User: The target is a lipocalin-like domain-containing protein, and the binder is a minibinder of 65 residues. Nothing here rests on laboratory binding data: the structures and the outcomes alike are computed.
Target sequence: MKKLLILFTAIVFASCSSNDDSGDANTNEFENIKTTLPEGEWKITRLIDGESDHTTAFESFIFTFNQDGTVFAQTDLFTEAGTWKYDNSSNSAEELDLLFSETPPFDEINDDWDIVSVTNSKVELKDVSGGNGDIELLTFTKL
Starting binder sequence: NNEDDLPDWAEAMVDRIMDKAGLNDKKAKKRVMRILKKIIKKKGNVSADDFMKILLEVLKELLKQ

The two are predicted to dock like this:
Amino acid sequence: MKKLLILFTAIVFASCSSNDDSGDANTNEFENIKTTLPEGEWKITRLIDGESDHTTAFESFIFTFNQDGTVFAQTDLFTEAGTWKYDNSSNSAEELDLLFSETPPFDEINDDWDIVSVTNSKVELKDVSGGNGDIELLTFTKL
Amino acid sequence: NNEDDLPDWAEAMVDRIMDKAGLNDKKAKKRVMRILKKIIKKKGNVSADDFMKILLEVLKELLKQ
């Protein structure tokens, strides 16, 4: 009986070529971002640029993603409009493209973000700067 | 040069945000910049990240009056 269990486990390891597609800890990590982001309202809960934490720059903003590719960052006083796009055309990574105005603070989040994980309540993004290899982290959390 | 002036990025942010908030009057912008200079001087040093929060609180208070 234990020999059959070992063979079953070995078969699972022999299928390692398929786990690159779906084997990253959970299928829930890659909920469909195109249907997840348009549901509800979101806040930036993490924005890291190397050693610097920039999260407070967005403390007052609530984000609404629309299925038509628009996104609004809203405060009590005004709305900043932008666009978002899911991009899986590259063979290197799936990306979330964000584009708001090129002025502070939104210039800090305008980027082609690598999608690290997507759940019903959290989207984790990463970007690696080409210049000195700094890692940028961006997290949206559903309210 | 004077050390009390807002940095160029801060002045640009005030100008843009006040326009978006519908407060594009030149006198209103000067008043907000004076208030911000006083706040920053009192605090000693304000990061660029905290500046937006402070600006929004100043505008919110100004609109209450």
The starting design is the current lead. The first mutant carries three substitutions: R16V in the binder's helix 1, and D49Q and L59W in its helix 3. How does it fare?

Reply: It scores below the current lead, which stays as it was. The starting design has no dependable predicted placement on the target, and neither does this mutant, so no contact can be said to be lost or gained. The substitutions remove a positive charge at 16 and a negative one at 49, and put a bulkier aromatic at 59. Since they come together, none can be singled out for the result.

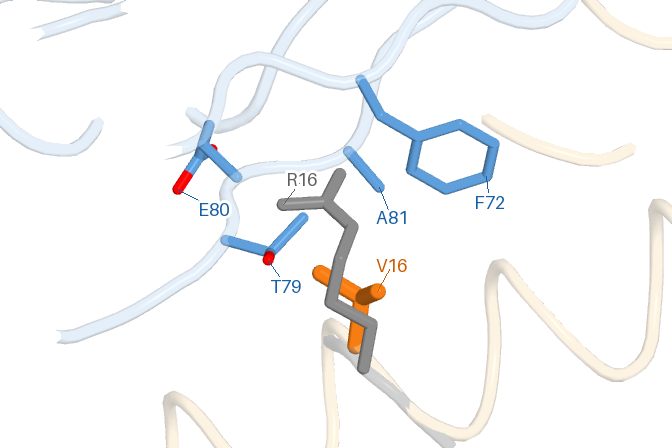
Close-up of R16V, with the old side chain in gray, the new one in orange and the target's F72, T79, E80 and A81 in blue. Throughout, dashed lines are the polar contacts of just the one model drawn; some don't hold up in repeat predictions, and the text doesn't count them.

User: Back to the starting design, then. What does the single substitution K60T, late in helix 3, do?

Reply: The mutant is inferior by the score, and K60 is kept. This time one substitution bears the whole result. It trades a long, positively charged side chain for a short, neutral, polar one, so the loss of reach or charge may matter. With neither version placed reliably against the target, the contacts can't confirm that.

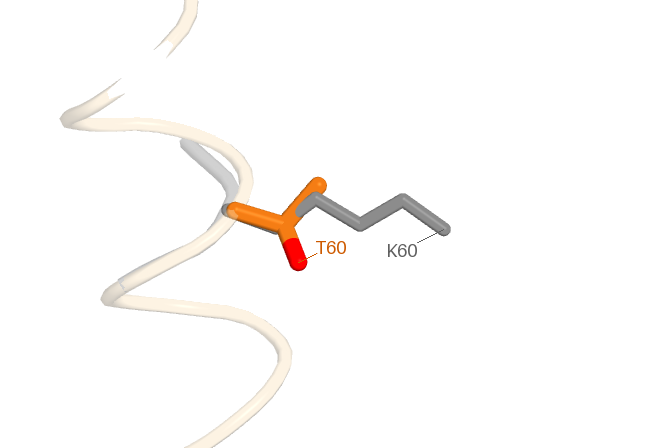
Close-up of K60T, with the old binder laid onto the new pose and no target residue close enough to draw.

User: D49 was one of three changes in the first mutant. What if it is changed alone, as D49A?

Reply: That scores below the current lead too, so D49 stays. Alanine takes away both the negative charge and the ability to hydrogen-bond through the side chain. Losing that polar group is a plausible reason for the drop, but the predicted placement is too uncertain to show which target residue, if any, D49 was serving.

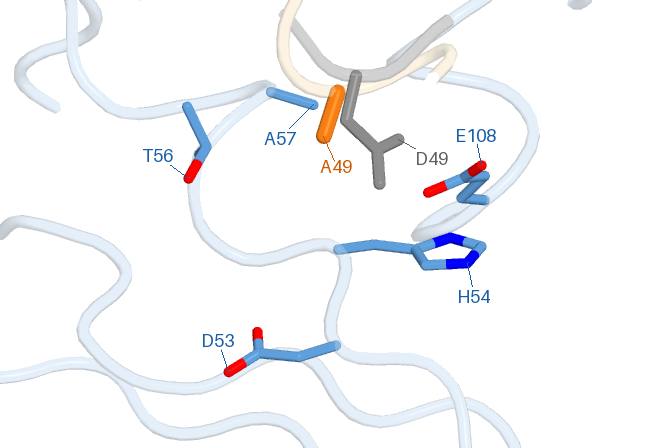
Close-up of D49A, with the target's D53, H54, T56, A57 and E108 drawn.

User: And K53A, one helical turn further along helix 3?

Reply: This mutant is inferior by the score as well, and the lead is unchanged. Lysine's long, charged chain is cut back to a single methyl group, which leaves little to reach a partner with. That is an inference from size and charge alone, because neither design has a trustworthy pose.

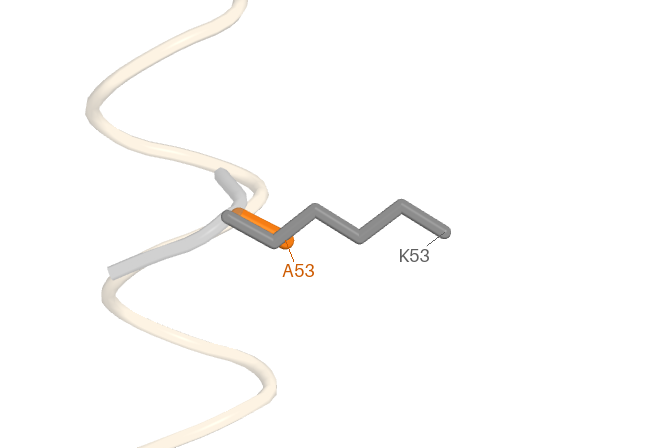
Close-up of K53A, with the old binder laid onto the new pose and no target residue close enough to draw.

User: What about a gentler substitution, L56M in helix 3, which swaps one hydrophobic side chain for another?

Reply: Even so, the score falls below that of the current lead, and L56 remains. Methionine is greasy like leucine but longer and more flexible. Nothing in the contacts explains the result, as the model doesn't commit to a binding position before or after the change.

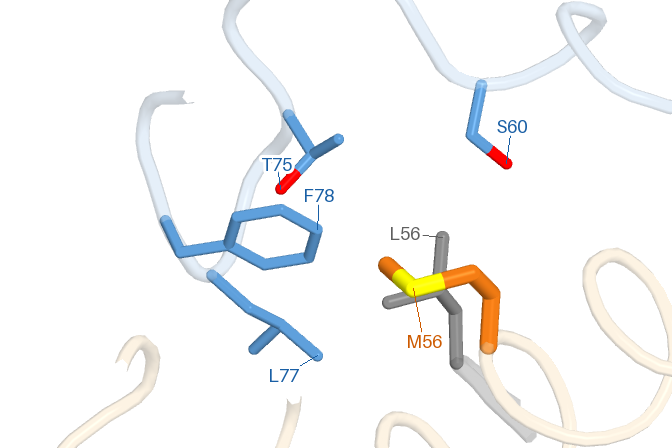
Close-up of L56M, with the target's S60, T75, L77 and F78 drawn.

User: L59, also in helix 3, has only been changed alongside other residues. How does L59R do alone?

Reply: It scores below the current lead, so L59 stays. Here a hydrophobic side chain gives way to a long, positively charged one. A likely reason is that position 59 prefers to be greasy, whether for the binder's own fold or for the target; without a settled pose, the two can't be told apart.

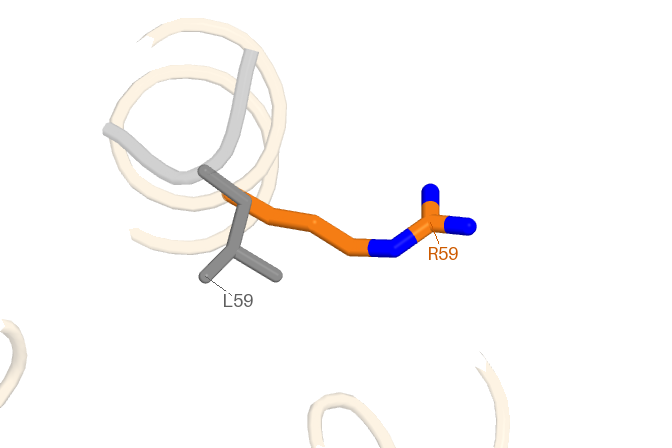
Close-up of L59R, with the old binder laid onto the new pose and no target residue close enough to draw.

User: Now helix 1: M13F, a flexible hydrophobic side chain exchanged for a rigid aromatic one?

Reply: Inferior by the score; M13 is kept. Both side chains are hydrophobic, so the difference lies in shape and stiffness, and phenylalanine may simply fit less well. No reliable contacts exist for either version to test the idea.

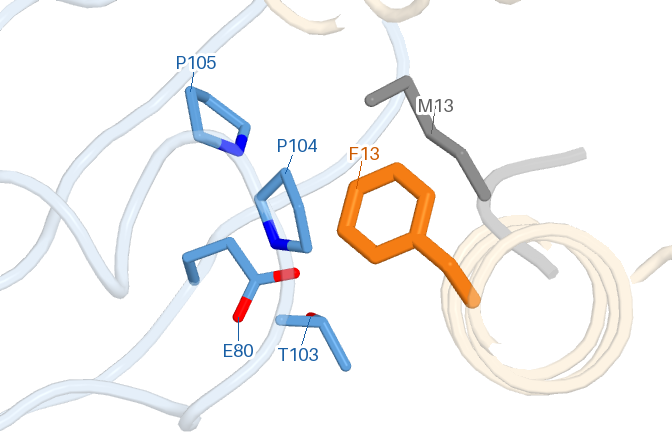
Close-up of M13F, with the target's E80, T103, P104 and P105 drawn.

User: The next mutant makes one change in each helix: V14I in helix 1, M33K in helix 2 and M52F in helix 3. What happens?

Reply: The combination scores below the current lead, and none of the three is carried forward. V14I adds a little bulk, M33K replaces a hydrophobic side chain with a charged one, and M52F brings in an aromatic ring. The result belongs to the set, and with the placement still unresolved, the contacts give no way to divide the blame.

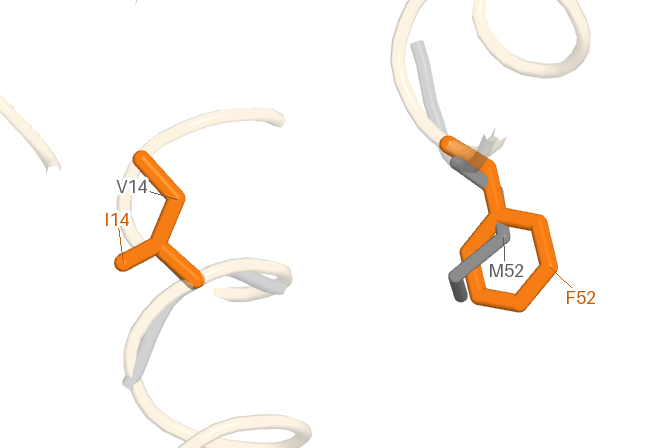
Close-up of M52F and V14I, with the old binder laid onto the new pose and no target residue close enough to draw.

User: Then K20R in helix 1, together with L56K and K60Q in helix 3?

Reply: Also inferior by the score, so the starting design is still the lead. K20R keeps its positive charge, L56K puts a charge where a hydrophobic side chain was, and K60Q takes a charge away. Burdening position 56 with charge is one possible cause, but the three changes aren't separated and no dependable interface is predicted.

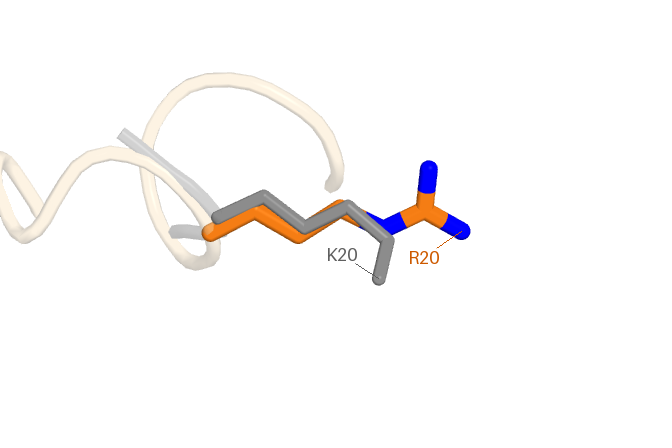
Close-up of K20R, with the old binder laid onto the new pose and no target residue close enough to draw.

User: The next mutant pairs R16Y in helix 1 with L56M and L63K in helix 3. Does it do any better or worse than the starting design?

Reply: It scores above it and becomes the current lead, with all three substitutions carried forward. The binder now has a confident predicted pose. Y16 hydrogen-bonds to the target's E80 and lies against E80, S101 and T103. M56 rests on T75, L77 and F78, and K63 lies along L77. Tyrosine, which offers both a ring and a hydroxyl, plausibly suits this mixed patch. Still, the gain belongs to the trio: L56M alone scored below the starting design, and the other two haven't been tried singly.

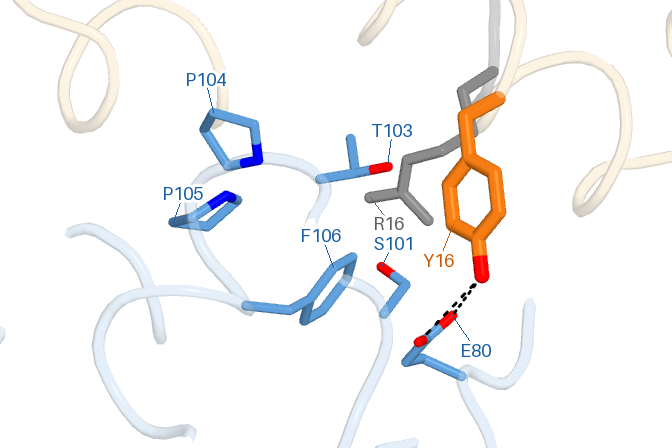
Close-up of R16Y, with the target's E80, S101, T103, P104, P105 and F106 drawn.

User: From this new lead, three substitutions in helix 3: M52F, M56Q and L59Q. In the lead, M52 touches the target's P105, M56 covers T75, L77 and F78, and L59 meets L77. What is the outcome?

Reply: The mutant scores far below the current lead, and the confident pose is gone, taking all those contacts with it. M56Q and L59Q both put polar amides where hydrophobic side chains had been facing a largely hydrophobic stretch of the target, which probably hurts. M52F is part of the same set, so its own effect is hidden here.

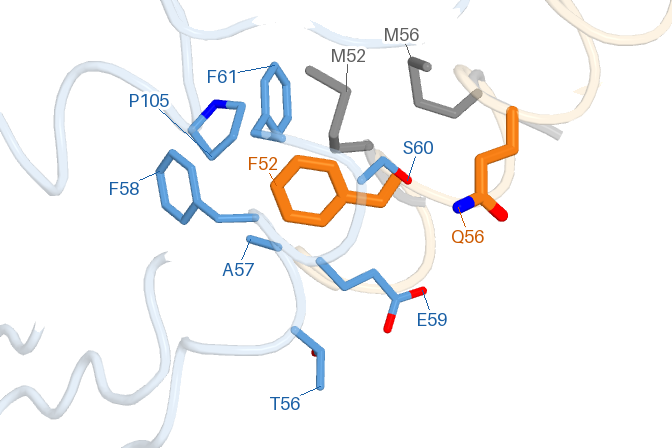
Close-up of M52F and M56Q, with the mutant laid onto the earlier design's pose and the target's T56, A57, F58, E59, S60, F61 and P105 drawn.

User: So what does M52F do by itself in the current lead?

Reply: It scores far above the current lead and replaces it, so F52 is carried forward. M52 had touched only P105; F52 reaches F61 and F78 as well. An aromatic ring among two phenylalanines and a proline is a good chemical match, and that likely underlies the gain. Nearby, K53 now rests against A57 instead of T56, and L59 has only a marginal contact with L77. The result also suggests that the trouble in the previous mutant came from M56Q, L59Q or the two together.

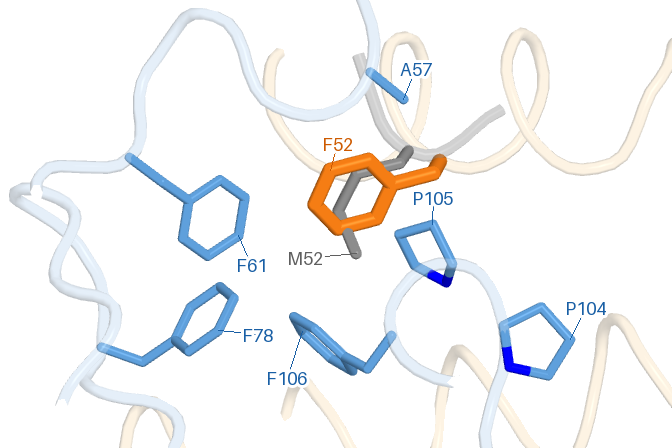
Close-up of M52F, with the target's A57, F61, F78, P104, P105 and F106 drawn.

User: With F52 in place, how about L62V, a slightly smaller hydrophobic side chain in helix 3?

Reply: It scores level with the current lead, which is kept. Neither L62 nor V62 has a lasting contact with the target, so a small trim at this position would be expected to matter little. M13 picks up a contact with T103, but the score doesn't move with it.

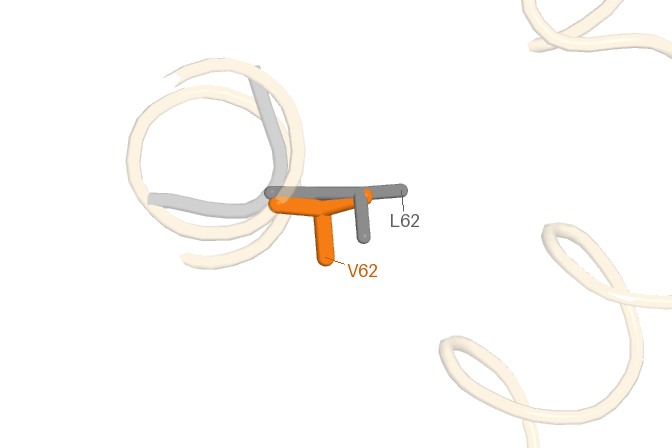
Close-up of L62V, with no target residue close enough to draw.

User: N24T, in the loop after helix 1?

Reply: No real difference by the score, and the lead stays with N24. Both side chains are small, polar and uncharged, and neither touches the target steadily. The mutant's pose does lack the salt bridge between the binder's K20 and the target's E80, yet the score holds, so that pairing doesn't appear decisive here.

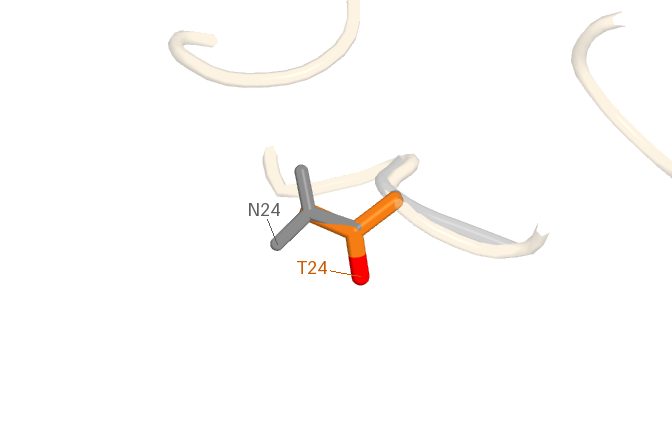
Close-up of N24T, with no target residue close enough to draw.

User: Next, three changes in helix 3 of the current lead: F52L, M56Q and L59I. What is the result?

Reply: Far inferior by the score, and the confident pose disappears. In the lead, F52 touches F61, F78 and P105, while M56 lies over T75, L77 and F78; L59 only grazes L77. The mutant gives up the aromatic ring at 52 and places a polar group at 56, and either could weaken a hydrophobic contact surface. Their shares of the loss can't be separated, nor can L59I be cleared.

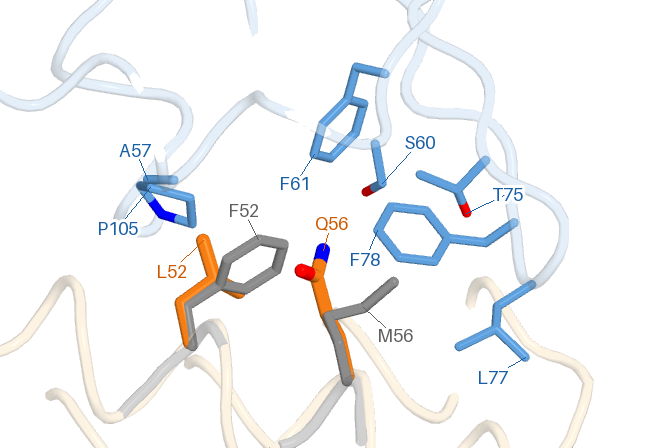
Close-up of F52L and M56Q, with the mutant laid onto the earlier design's pose and the target's A57, S60, F61, T75, L77, F78 and P105 drawn.

User: And I17L in helix 1 with L59F and K60E in helix 3?

Reply: This mutant scores far below the current lead and also loses its confident placement. I17 had been set against F78 and F106, and K60 against L77, with L59 at the margin of the same leucine. K60E is the most drastic change, since it reverses a charge, and it may be the main burden. That remains a guess, because the three substitutions were made together.

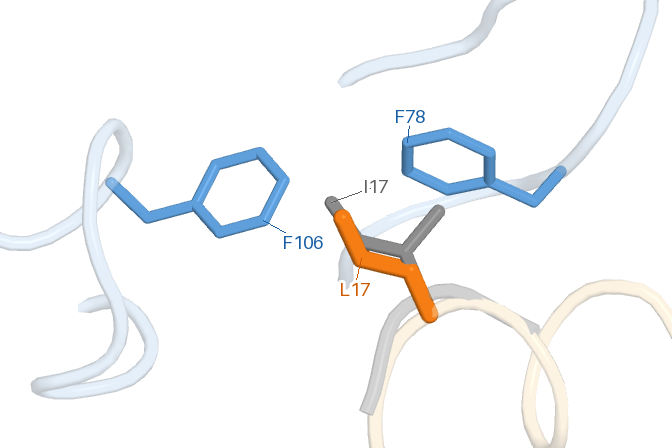
Close-up of I17L, with the mutant laid onto the earlier design's pose and the target's F78 and F106 drawn.

User: What if the hydrophobic side chains are enlarged instead: M13F in helix 1, with A48V and M56F in helix 3?

Reply: Again far below the current lead by the score, with no reliable pose left. M13 had rested on P104, A48 had just reached that same proline, and M56 had covered T75, L77 and F78. All three replacements stay hydrophobic but are bulkier, so crowding is a reasonable suspicion. The set doesn't reveal which one is at fault.

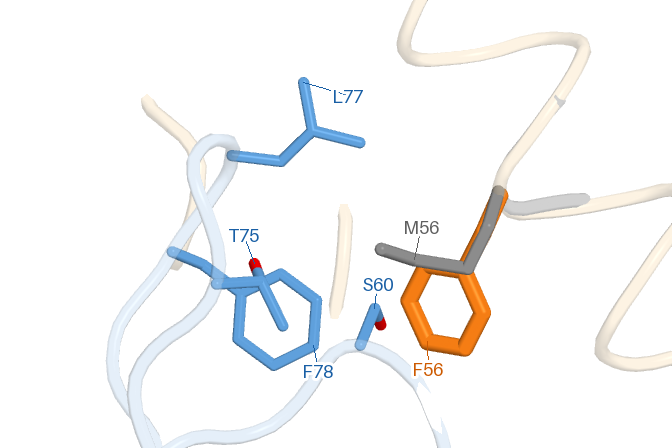
Close-up of M56F, with the mutant laid onto the earlier design's pose and the target's S60, T75, L77 and F78 drawn.

User: Then M18A in helix 1 with K53L and I54L in helix 3?

Reply: It matches the current lead by the score, so nothing is carried forward. K53 hydrogen-bonds to T56 and lies against A57; L53 keeps only the contact with A57. Positions 18 and 54 have no steady contact with the target before or after. K60 and K63 also lose their contacts with L77 in this pose. Leucine's hydrophobic contact may make up for the missing hydrogen bond, though effects among the three changes could also cancel out.

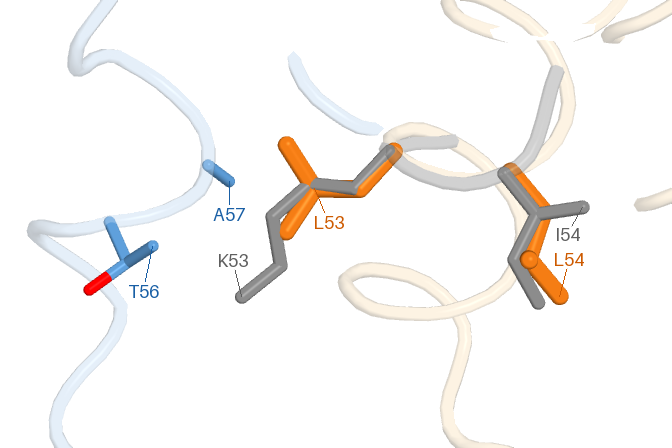
Close-up of K53L and I54L, with the target's T56 and A57 drawn.

User: And D4Y, in the loop before helix 1?

Reply: On a par with the current lead by the score, which keeps D4. Swapping a negative charge for a large aromatic side chain makes little difference, probably because position 4 has no steady contact with the target either way. Elsewhere, M13 gains T103 and K53 loses A57, without a visible effect on the score.

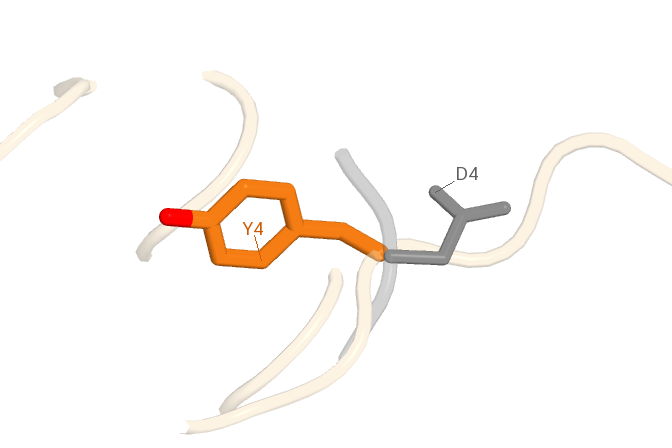
Close-up of D4Y, with no target residue close enough to draw.

User: Which design stands as the best overall, and what does it contain?

Reply: The best is the lead that gained M52F. It differs from the starting design by R16Y, M52F, L56M and L63K, and it scores far above it, with a confident predicted interface.
Final binder sequence: NNEDDLPDWAEAMVDYIMDKAGLNDKKAKKRVMRILKKIIKKKGNVSADDFFKILMEVLKELKKQ

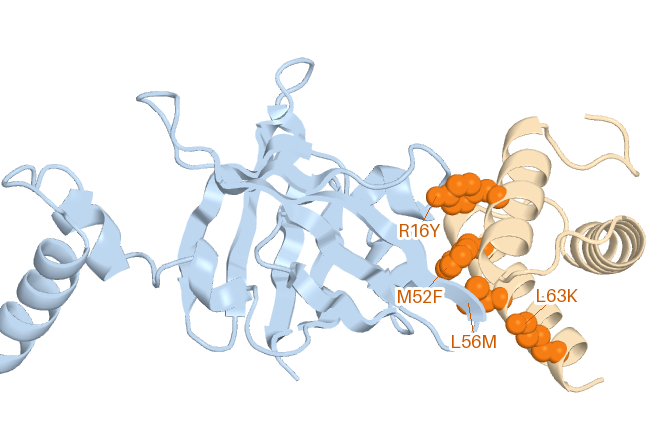
The whole final complex, with the target in pale blue, the binder in pale orange and the side chains that differ from the start as orange spheres.

User: So what does this target want from a binder, as far as the predictions go?

Reply: They favor two helices sharing the work. In helix 3, the clearest lesson is at 52: an aromatic side chain there meets the target's F61, F78 and P105, and M52F alone brought a large gain once the pose was settled. At 56, the predictions favor flexible, hydrophobic methionine over T75, L77 and F78. Glutamine and phenylalanine appeared there only in mutants that scored far lower, always with other changes, and methionine itself didn't help the starting design.

Position 59 is best left as leucine: arginine alone scored lower, and every other replacement came in a losing combination. K60 and K63 lie along L77. Threonine at 60 lost on its own in the starting design, and glutamate there belonged to a far weaker set, so keeping the lysine is the safer choice.

In helix 1, tyrosine at 16 suits the patch of E80, S101, T103 and F106, though its gain came with two other changes. I17 against F78 and F106, and M13 against P104, are worth keeping as hydrophobic contacts; phenylalanine at 13 scored lower alone. K20 offers a positive charge to E80, but the score held in a mutant without that salt bridge.

Two polar positions call for more caution. D49 hydrogen-bonds to H54 but also sits near the like-charged E108; even so, D49A scored lower in the starting design. K53 bonds to T56, and its replacement by alanine lost early, yet leucine was tolerated later within a set.

What to avoid, then, is polar or oversized side chains at 56, charge at 59, and a reversed charge at 60, with the doubt that combined changes leave. Positions 4, 24 and 62, away from the target, tolerated the single changes tried, so they offer little to gain at the interface.